# Reshaping a nanobody against a thioredoxin-dependent peroxiredoxin

The target, a thioredoxin-dependent peroxiredoxin: MSEKEIQEQQSAPDFTLPAVGNEEIVKDGKVHLEDLKGHNVVLYFYPKDDTPGCTAEACSFRDADHEMQKRGIVVLGVSADNIASHQKFAAKYGLSFPLLADTDTTVSQLYGVWKERNMYGKKFMGVNRETFLIDKEGVVRKIWPKVKAEGHAQEVLDTVESLHL

The starting binder, a nanobody: QVQLVESGGGLAKPGGSLRLSCVATGTKRSIKAMGWYRQAPGKDRELVAEIGFLGSTKYADSVKGRFTISRDDAKNAVYLQMSDLKSEDTAVYYCNIKLRRTGALNSNYDSYWGQGTRVTVSS

The two are predicted to dock like this:
């Protein structure tokens, strides 16, 4: 399992997930990653809707959404929460980018972000906070395997600029 | 405040070309779409062309194949290349931006309009 983690310069694994958000991106209630070729994609995974760290991260992307649009960047958030949870989360915090529901964690496992976590001595499997920058050809150009929620959207913008994408 | 500044209108002969430009300023809200509407004397305002964030386009049947909409994301600008102009294209052309409402899902937006730029096509 650890030997098969996604690497930079590798094609991003394709998927289709239920989603809410911008109807130009979300088609028939779903996002199909292959359909987004031709655009830079920020695919970020987070543990759970409406928790302090995940809220800070989502708000960071919300506040940067206009700048992301100006650069032609599509932002997608993925967690194991269902669509109803995503709708509430988006409404509560004014989120405008799509949220994708990976309720069976298949896509999180495909991306290697379904990992053992330790909270107060208890071990369990969960979605790790990781971000993938995917270029217009569908190639992973940058991976953040350990994301600090505050300021992350600006970090992504700076990276897109530095890679001339 | 959202502001839309149009340019590029004017006088053209039948068969000629014009390029309209519109730049949007004064917003940090997510853009649903940008586009062009027109209003000829004595007629209702009608959609001419619209382009979404990912480049999906709509055109009025009367302009398909003659007009092309495009955008420049870095400038928040939208352009209408008008070719093979006809007298029936004479109108005031209005830039339009649709901005998503905060916390809104898919369909909710506010529309904003430019002051209009006149296009006259005559012999």
């Amino acid at each position: 399992m650890s030997e098969k983690e996604i690497q930079e310069q590798q094609s991003a694994p394709d998927f289709t997930l239920p989603a809410v958000g911008n109807e130009e991106i979300v088609k028939d209630g779903k996002v199909h990653l292959e359909d987004l070729k031709g655009h830079n994609v920020v695919l970020y995974f987070y543990p759970k809707d409406d928790t302090p760290g995940c809220t800070a991260e989502a708000c960071s992307f919300r506040d940067a959404d206009h700048e992301m649009q100006k650069r032609g960047i599509v932002v997608l958030g993925v967690s194991a929460d269902n669509i109803a949870s995503h709708q509430k989360f988006a409404a509560k915090y004014g989120l405008s980018f799509p949220l994708l529901a990976d309720t069976d964690t298949t896509v999180s496992q495909l991306y290697g972000v379904w990992k053992e976590r330790n909270m107060y001595g208890k071990k369990f499997m969960g979605v790790n906070r990781e971000t993938f920058l995917i270029d217009k050809e569908g190639v992973v150009r940058k991976i953040w395997p350990k994301v600090k929620a505050e300021g992350h959207a600006q970090e992504v913008l700076d990276t897109v600029e530095s890679l001339h994408l | 405040q959202v502001q839309l500044v149009e340019s590029g209108g004017g006088l053209a002969k039948p068969g000629g070309s014009l390029r309209l430009s519109c730049v949007a300023t004064g917003t940090k809200r997510s853009i649903k779409a940008m586009g062009w509407y027109r209003q000829a004397p004595g007629k209702d305002r009608e959609l001419v062309a619209e382009i979404g964030f990912l480049g999906s386009t709509k055109y009025a049947d009367s302009v398909k194949g003659r007009f092309t909409i495009s955008r420049d994301d870095a400038k928040n600008a939208v352009y209408l290349q008008m070719s093979d102009l006809k007298s029936e294209d004479t109108a005031v052309y209005y830039c339009n931006i649709k901005l998503r409402r905060t916390g809104a899902l898919n369909s909710n937006y506010d529309s904003y309009w430019g002051q209009g730029t006149r296009v006259t096509v005559s012999s």

The site combines a target loop running from Gly21 to Ile25, a helical face bearing Asp65, His66 and Gln69, and the surface around Ala90 and Ser96. At the start, the nanobody's CDR1 lies mainly along that helical face, CDR2 meets Glu24, and CDR3 reaches Asn22, Glu23 and Ala90. Residues are numbered sequentially along each chain, not by an antibody scheme.

Nothing here comes from the bench: the structures and all changes in binding are computed. Every swap is made in the binder, and each variant is built from and compared with the incumbent, the best design so far.

## The helical face and the acidic loop

What happens with Lys28Leu and Ile31Leu, both in CDR1?

Result: Predicted binding is essentially unchanged, and the starting design stays. Lys28 only grazes the target's His66, whereas Leu28 packs against it and adds a backbone hydrogen bond. The binder's Thr27, however, loses its own bond to that histidine. Position 31 trades a backbone hydrogen bond to the target's Gln69 for packing, so the gains and losses may simply cancel.

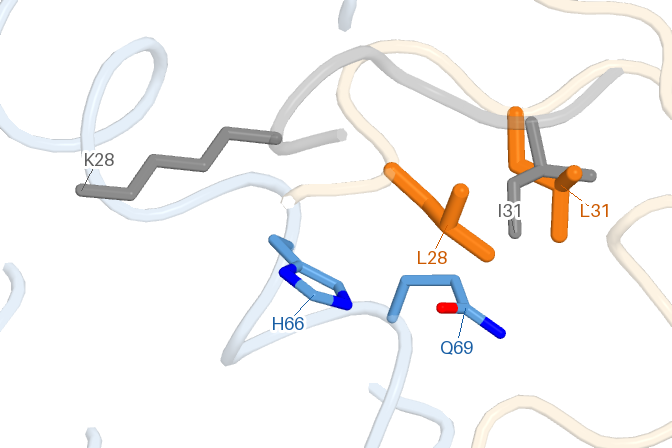
Ile31Leu and Lys28Leu beside the target's His66 and Gln69, with old side chains in gray, new ones in orange and target residues in blue. Only one of the repeated predictions is pictured each time, with dashes for its possible hydrogen bonds; only those that persist from model to model count as bonds in the text.

How does the design respond to Lys32Arg in CDR1 with Arg100Leu in CDR3?

Result: There is no real change in predicted binding, so neither swap is kept. Leu100 gives up arginine's salt bridge to the target's Glu23, along with its hydrogen bond and packing with Asn22. Arg32 preserves the salt bridge that Lys32 makes to Glu23 and adds a hydrogen bond to Asn22, perhaps covering for the loss.

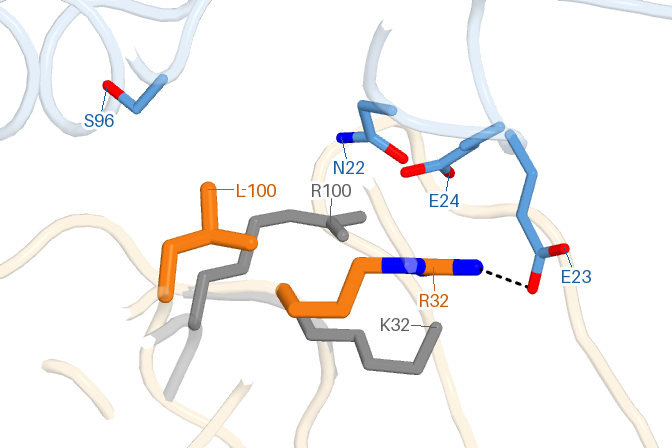
Arg100Leu and Lys32Arg with the target's Asn22, Glu23, Glu24 and Ser96.

## CDR2 and its neighboring loops

What comes of Ser30Lys in CDR1, Leu54Ala in CDR2, and Gly103Arg and Asn106Met in CDR3?

Result: Predicted binding is far weaker, and the variant is dropped. It has no reliable docked position, so only the old contacts offer clues. Leu54 rests against the target's Glu24, Ile25 and His39, a space alanine is too short to fill, and Ser30 hydrogen-bonds to the target's Asp65. Gly103 and Asn106 hardly meet the target, though replacing a glycine can reshape a loop. Any of these swaps could be responsible.

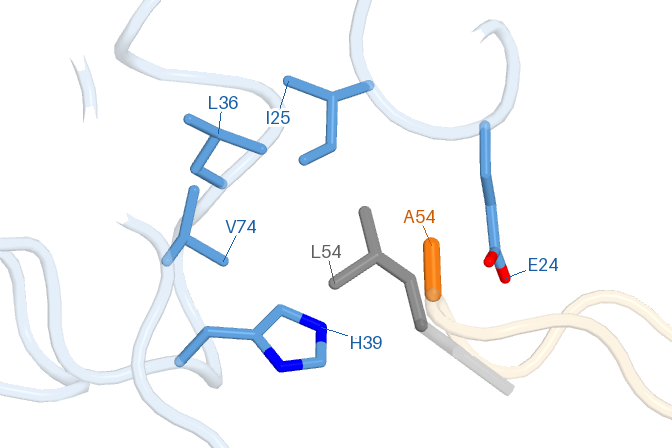
Leu54Ala, with the variant laid onto the earlier design's pose, near the target's Glu24, Ile25, His39 and Val74.

And Leu54Phe in CDR2, paired with Thr102Asn in CDR3?

Result: This pair makes predicted binding much weaker and is discarded. No convincing complex emerges. Thr102 only brushes the target's Gly94, which makes the well-packed position 54 the likelier cause, though it is not tested alone. A rigid aromatic ring may fit poorly where leucine sits against the target's Ile25 and His39.

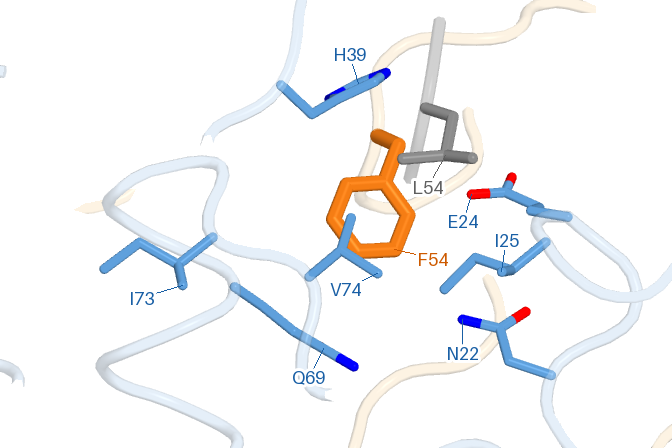
Leu54Phe among the target's Glu24, Ile25, His39, Gln69 and Val74.

Where do Ile31Ser in CDR1 and Ser56Pro in CDR2 lead?

Result: They lead to far weaker predicted binding, and the incumbent stands. The variant's placement is uncertain. Ser56 holds the target's Glu24 through both backbone and side chain, and proline has neither an amide hydrogen nor a hydroxyl to offer. Ile31 bonds to the target's Gln69 through its backbone, which serine could also do, but losing the hydrophobic side chain might unsettle CDR1.

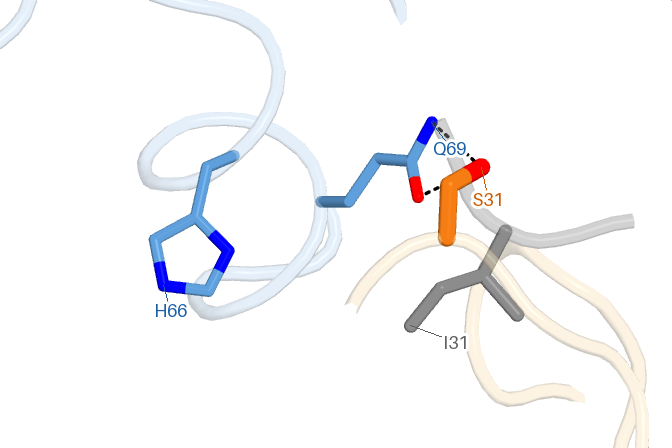
Ile31Ser with the target's His66 and Gln69.

What about Arg29Gln in CDR1 together with Gly55Leu in CDR2?

Result: Binding is predicted to be much weaker, so both swaps are set aside. There is no trustworthy complex to inspect. In the incumbent, Arg29 makes a backbone hydrogen bond to the target's His66, and Gly55 makes one to its Glu24. Glycine allows backbone angles that leucine resists, so the CDR2 turn may be distorted, although the lost charge at position 29 could matter too.

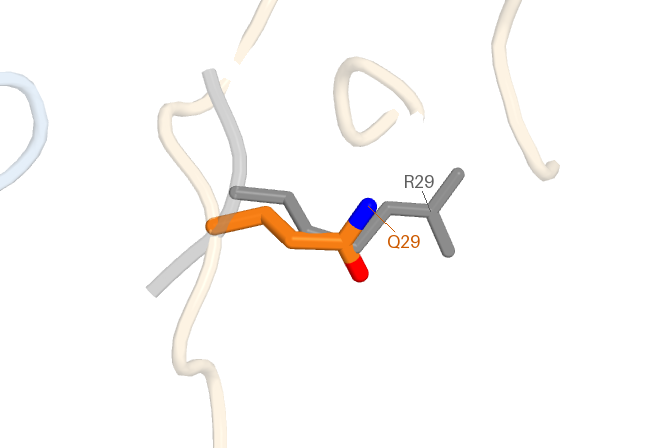
Arg29Gln, with no target residue close enough to be drawn.

What is the effect of Lys28Ile and Ile31Leu in CDR1, Gly52Lys in CDR2 and Thr102Tyr in CDR3?

Result: Predicted binding is stronger, and this variant becomes the incumbent with all four swaps. Ile28 packs on the target's His66 and bonds to it through the backbone, while Leu31 packs on Gln69. Lys52 lies against the target's Glu24, which Gly52 scarcely reaches, bringing positive charge near an acid. The binder's framework residue Asp73 gains a hydrogen bond to Gln69, Gly55 loses its bond to Glu24, and Tyr102 has no lasting contact.

Similar CDR1 swaps make no difference in the first variant, which hints at position 52 or 102, but no single swap can take the credit.

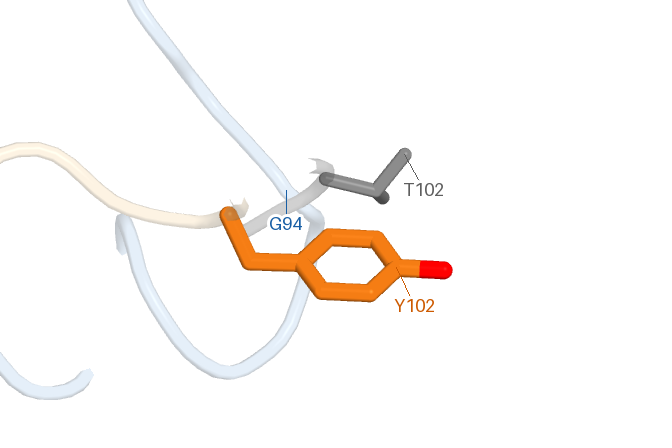
Thr102Tyr near the target's Gly94.

How do the conservative swaps Arg29Lys in CDR1 and Leu54Met in CDR2 fare?

Result: Predicted binding comes out weaker, and the incumbent is retained. Met54 keeps leucine's contacts and also reaches the target's Val74, while Lys29, like the arginine before it, only skims the helical face. The contacts do not explain the decline, though methionine's greater flexibility is one possible cost.

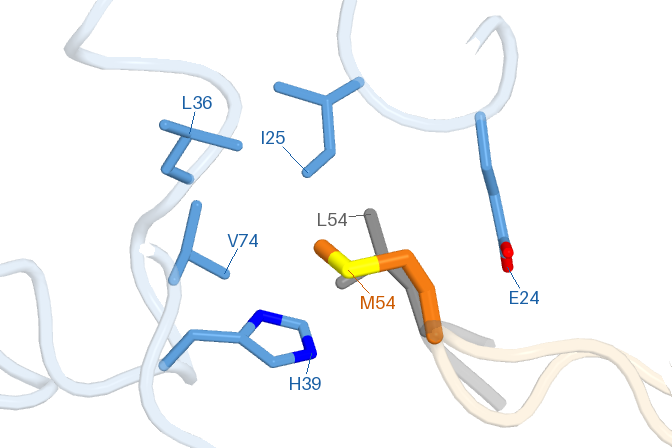
Leu54Met with the target's Glu24, Ile25, Leu36, His39 and Val74.

## The CDR1 and CDR3 flanks

What follows from Ser30Gln and Lys32Thr in CDR1?

Result: Weaker predicted binding follows, and the swaps go no further. Gln30 retains serine's hydrogen bonds to the target's Asp65 and Ser96 and adds packing on Ser96. Thr32, short and uncharged, loses the salt bridge to the target's Glu23, and the binder's Arg100 stops packing on Asn22. The missing salt bridge is the most plausible cause, consistent with arginine being tolerated at position 32.

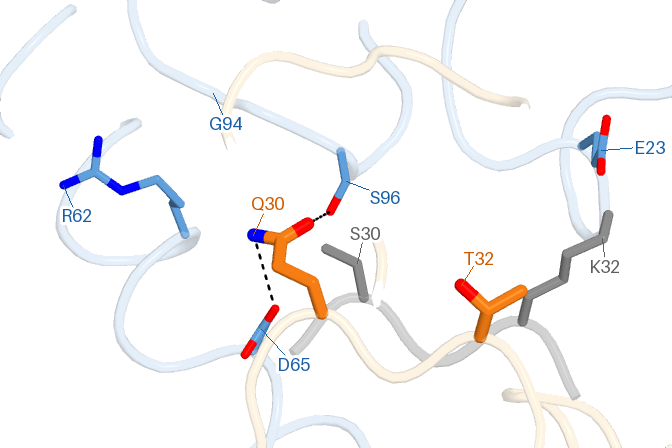
Ser30Gln and Lys32Thr with the target's Glu23, Arg62, Asp65 and Ser96.

What do Ala104Val and Leu105Ala do in CDR3?

Result: Predicted binding holds about level, and the incumbent is unchanged. Ala104 packs on the target's Val20 and pairs its backbone with those of Gly21 and Leu95. Val104 packs on Val20 and Gly21 but lacks those hydrogen bonds. Ala105 lets go of the target's Gln87, while the binder's Tyr102 gains packing on Gly94. This stretch of CDR3 seems able to exchange contacts at little cost.

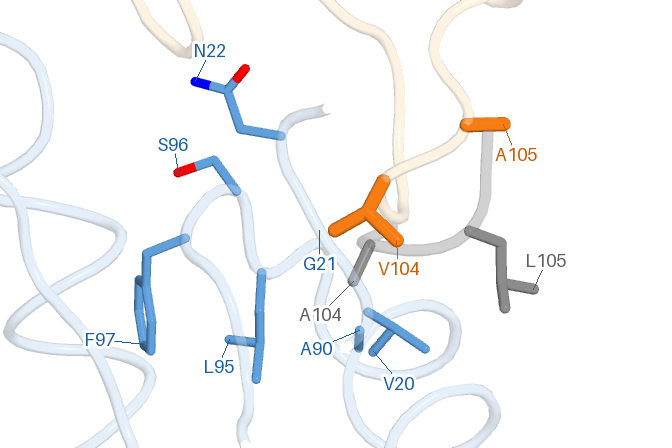
Ala104Val and Leu105Ala near the target's Val20, Gly21, Ala90 and Leu95.

## Between Glu24 and Gln69

How does Phe53Trp in CDR2 do alongside Arg100Tyr in CDR3?

Result: The pair gives weaker predicted binding and is not adopted. Trp53 keeps phenylalanine's packing on the target's Ile25 and Gln69, extends to Ile73 and Val74, and hydrogen-bonds to the Gln69 backbone. Meanwhile the binder's Leu31 stops packing on Gln69 and its Asp73 loses a hydrogen bond there, so the larger ring may crowd its neighbors. Tyr100 still packs on the target's Asn22 but forfeits arginine's hydrogen bond to it and the salt bridge to Glu23.

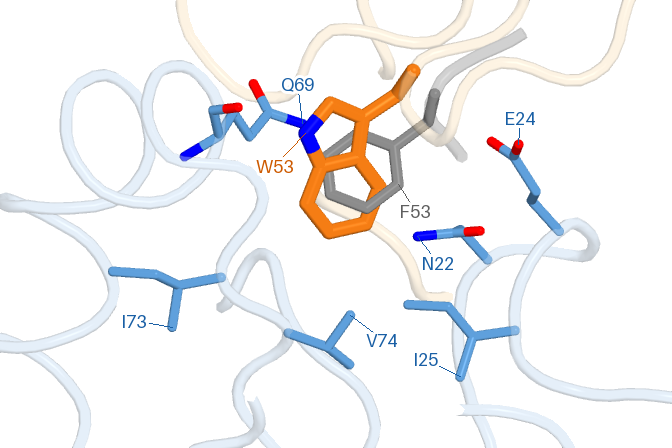
Phe53Trp with the target's Glu24, Ile25, Gln69, Ile73 and Val74.

What if the same positions take Phe53Arg and Arg100Phe?

Result: Binding is predicted to be stronger, and both swaps pass into a new incumbent. Arg53 gives up packing on the target's Ile25 but forms a salt bridge with Asp65 and hydrogen bonds to Gln69, all while keeping the backbone bond to Glu24. Phe100 packs on the target's Asn22 and sheds the same polar contacts as Tyr100. That resemblance points toward Arg53, whose long, charged side chain suits an acidic, polar helix, although the swaps are never separated.

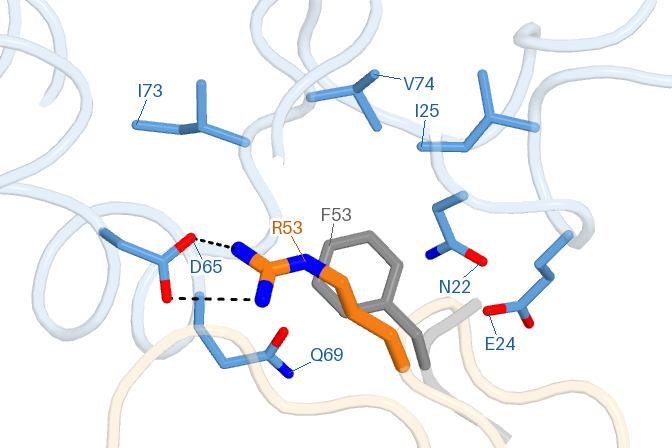
Phe53Arg with the target's Glu24, Ile25, Asp65 and Gln69.

What changes with Ser56Thr in CDR2 and Ser107Asn in CDR3?

Result: Predicted binding grows stronger, so the incumbent now carries these swaps as well. Thr56 preserves serine's hydrogen bonds to the target's Glu24 and adds packing, presumably through its extra methyl group. Asn107 packs on the target's Glu23, where Ser107 has no persistent contact, while the binder's Asn106 releases that glutamate. Either swap may supply the gain.

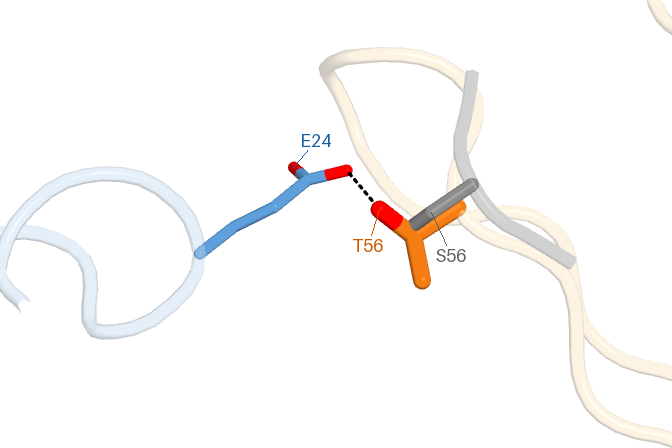
Ser56Thr beside the target's Glu24.

## Across the face to the CDR3 loop

What is the outcome of Leu31Glu in CDR1, Arg53Lys and Gly55Ser in CDR2, and Leu105Glu in CDR3?

Result: Predicted binding is far weaker, and none of the swaps is kept. The variant finds no dependable position. Glutamates replace leucines that pack on the target's Gln69 and Val20, adding negative charge to a binder facing an acidic site. Lysine may not reproduce Arg53's reach to the target's Asp65, and serine may strain the turn where Gly55 bonds to Glu24. These possibilities cannot be told apart.

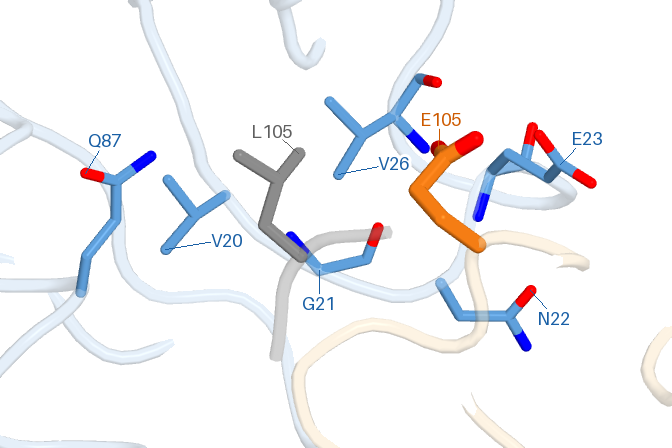
Leu105Glu, with the variant laid onto the earlier design's pose, near the target's Val20, Gly21, Glu23 and Gln87.

What does trimming CDR3 with Leu105Ala and Tyr109Ala bring?

Result: It brings stronger predicted binding, and the variant takes over as incumbent. Leu105's packing on the target's Val20 disappears, and neither alanine holds a steady contact, nor does the old Tyr109. Instead, the binder shifts. Its Tyr102 hydrogen-bonds to the Val20 backbone, Phe100 packs on the target's Gly21, and Ser30 packs on Ser96. In exchange, Ile28 leaves the target's His66 and Gly55 loses its bond to Glu24.

Removing bulk may let CDR3 settle differently. Leu105Ala also appears in an earlier variant that makes no difference, so Tyr109Ala or the changed surroundings may be what counts.

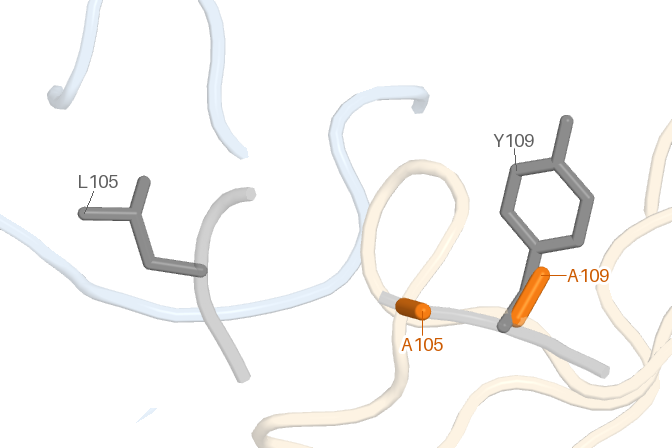
Leu105Ala and Tyr109Ala, with the old binder laid onto the new pose and no target residue close enough to be drawn.

## The whole interface

The best design overall: QVQLVESGGGLAKPGGSLRLSCVATGTIRSLKAMGWYRQAPGKDRELVAEIKRLGTTKYADSVKGRFTISRDDAKNAVYLQMSDLKSEDTAVYYCNIKLFRYGAANNNADSYWGQGTRVTVSS

It carries Lys28Ile, Ile31Leu, Gly52Lys, Phe53Arg, Ser56Thr, Arg100Phe, Thr102Tyr, Leu105Ala, Ser107Asn and Tyr109Ala. Its predicted binding is far stronger than that of the starting design, and its interface is modelled with confidence.

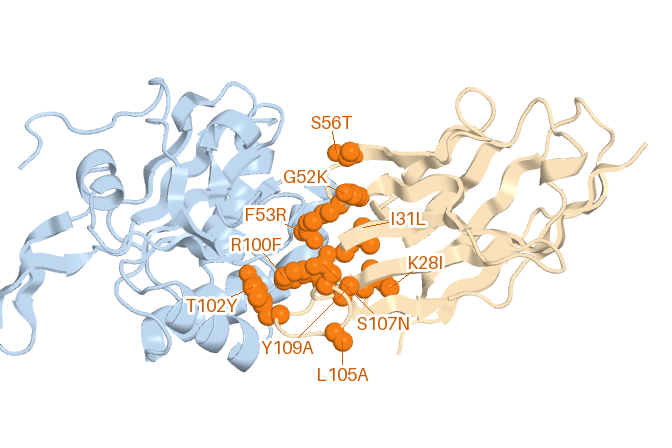
The whole final complex, with the target in pale blue, the binder in pale orange and side chains that differ from the start as orange spheres.

The predictions favor a binder that meets this target's acids with positive side chains: Lys32 at Glu23, Lys52 against Glu24, Arg53 at Asp65, and Arg29 at Asp63, despite the target's nearby Arg62. They also favor a CDR2 backbone that can hydrogen-bond to Glu24, with leucine at position 54 packing on Glu24 and His39, glycine at 55 and a small hydroxyl side chain at 56, though Thr56 shows no contact in the final complex. The binder's Leu31 and Asp73 engage the target's Gln69.

In CDR3, the favored arrangement has Phe100 lying on the target's Gly21 and Asn22, and Asn107 hydrogen-bonding to Glu23. Tyr102 packs among the target's Val20, Ala90, Ala91 and Leu95 and bonds to the backbones of Val20 and Phe97, while positions 105 and 109 are small.

The evidence on what to avoid comes from combined swaps. With that caution, the predictions argue against adding acids at binder positions 31 and 105, removing the charge at 32, placing tryptophan at 53, replacing Leu54 or Gly55, and putting proline at 56.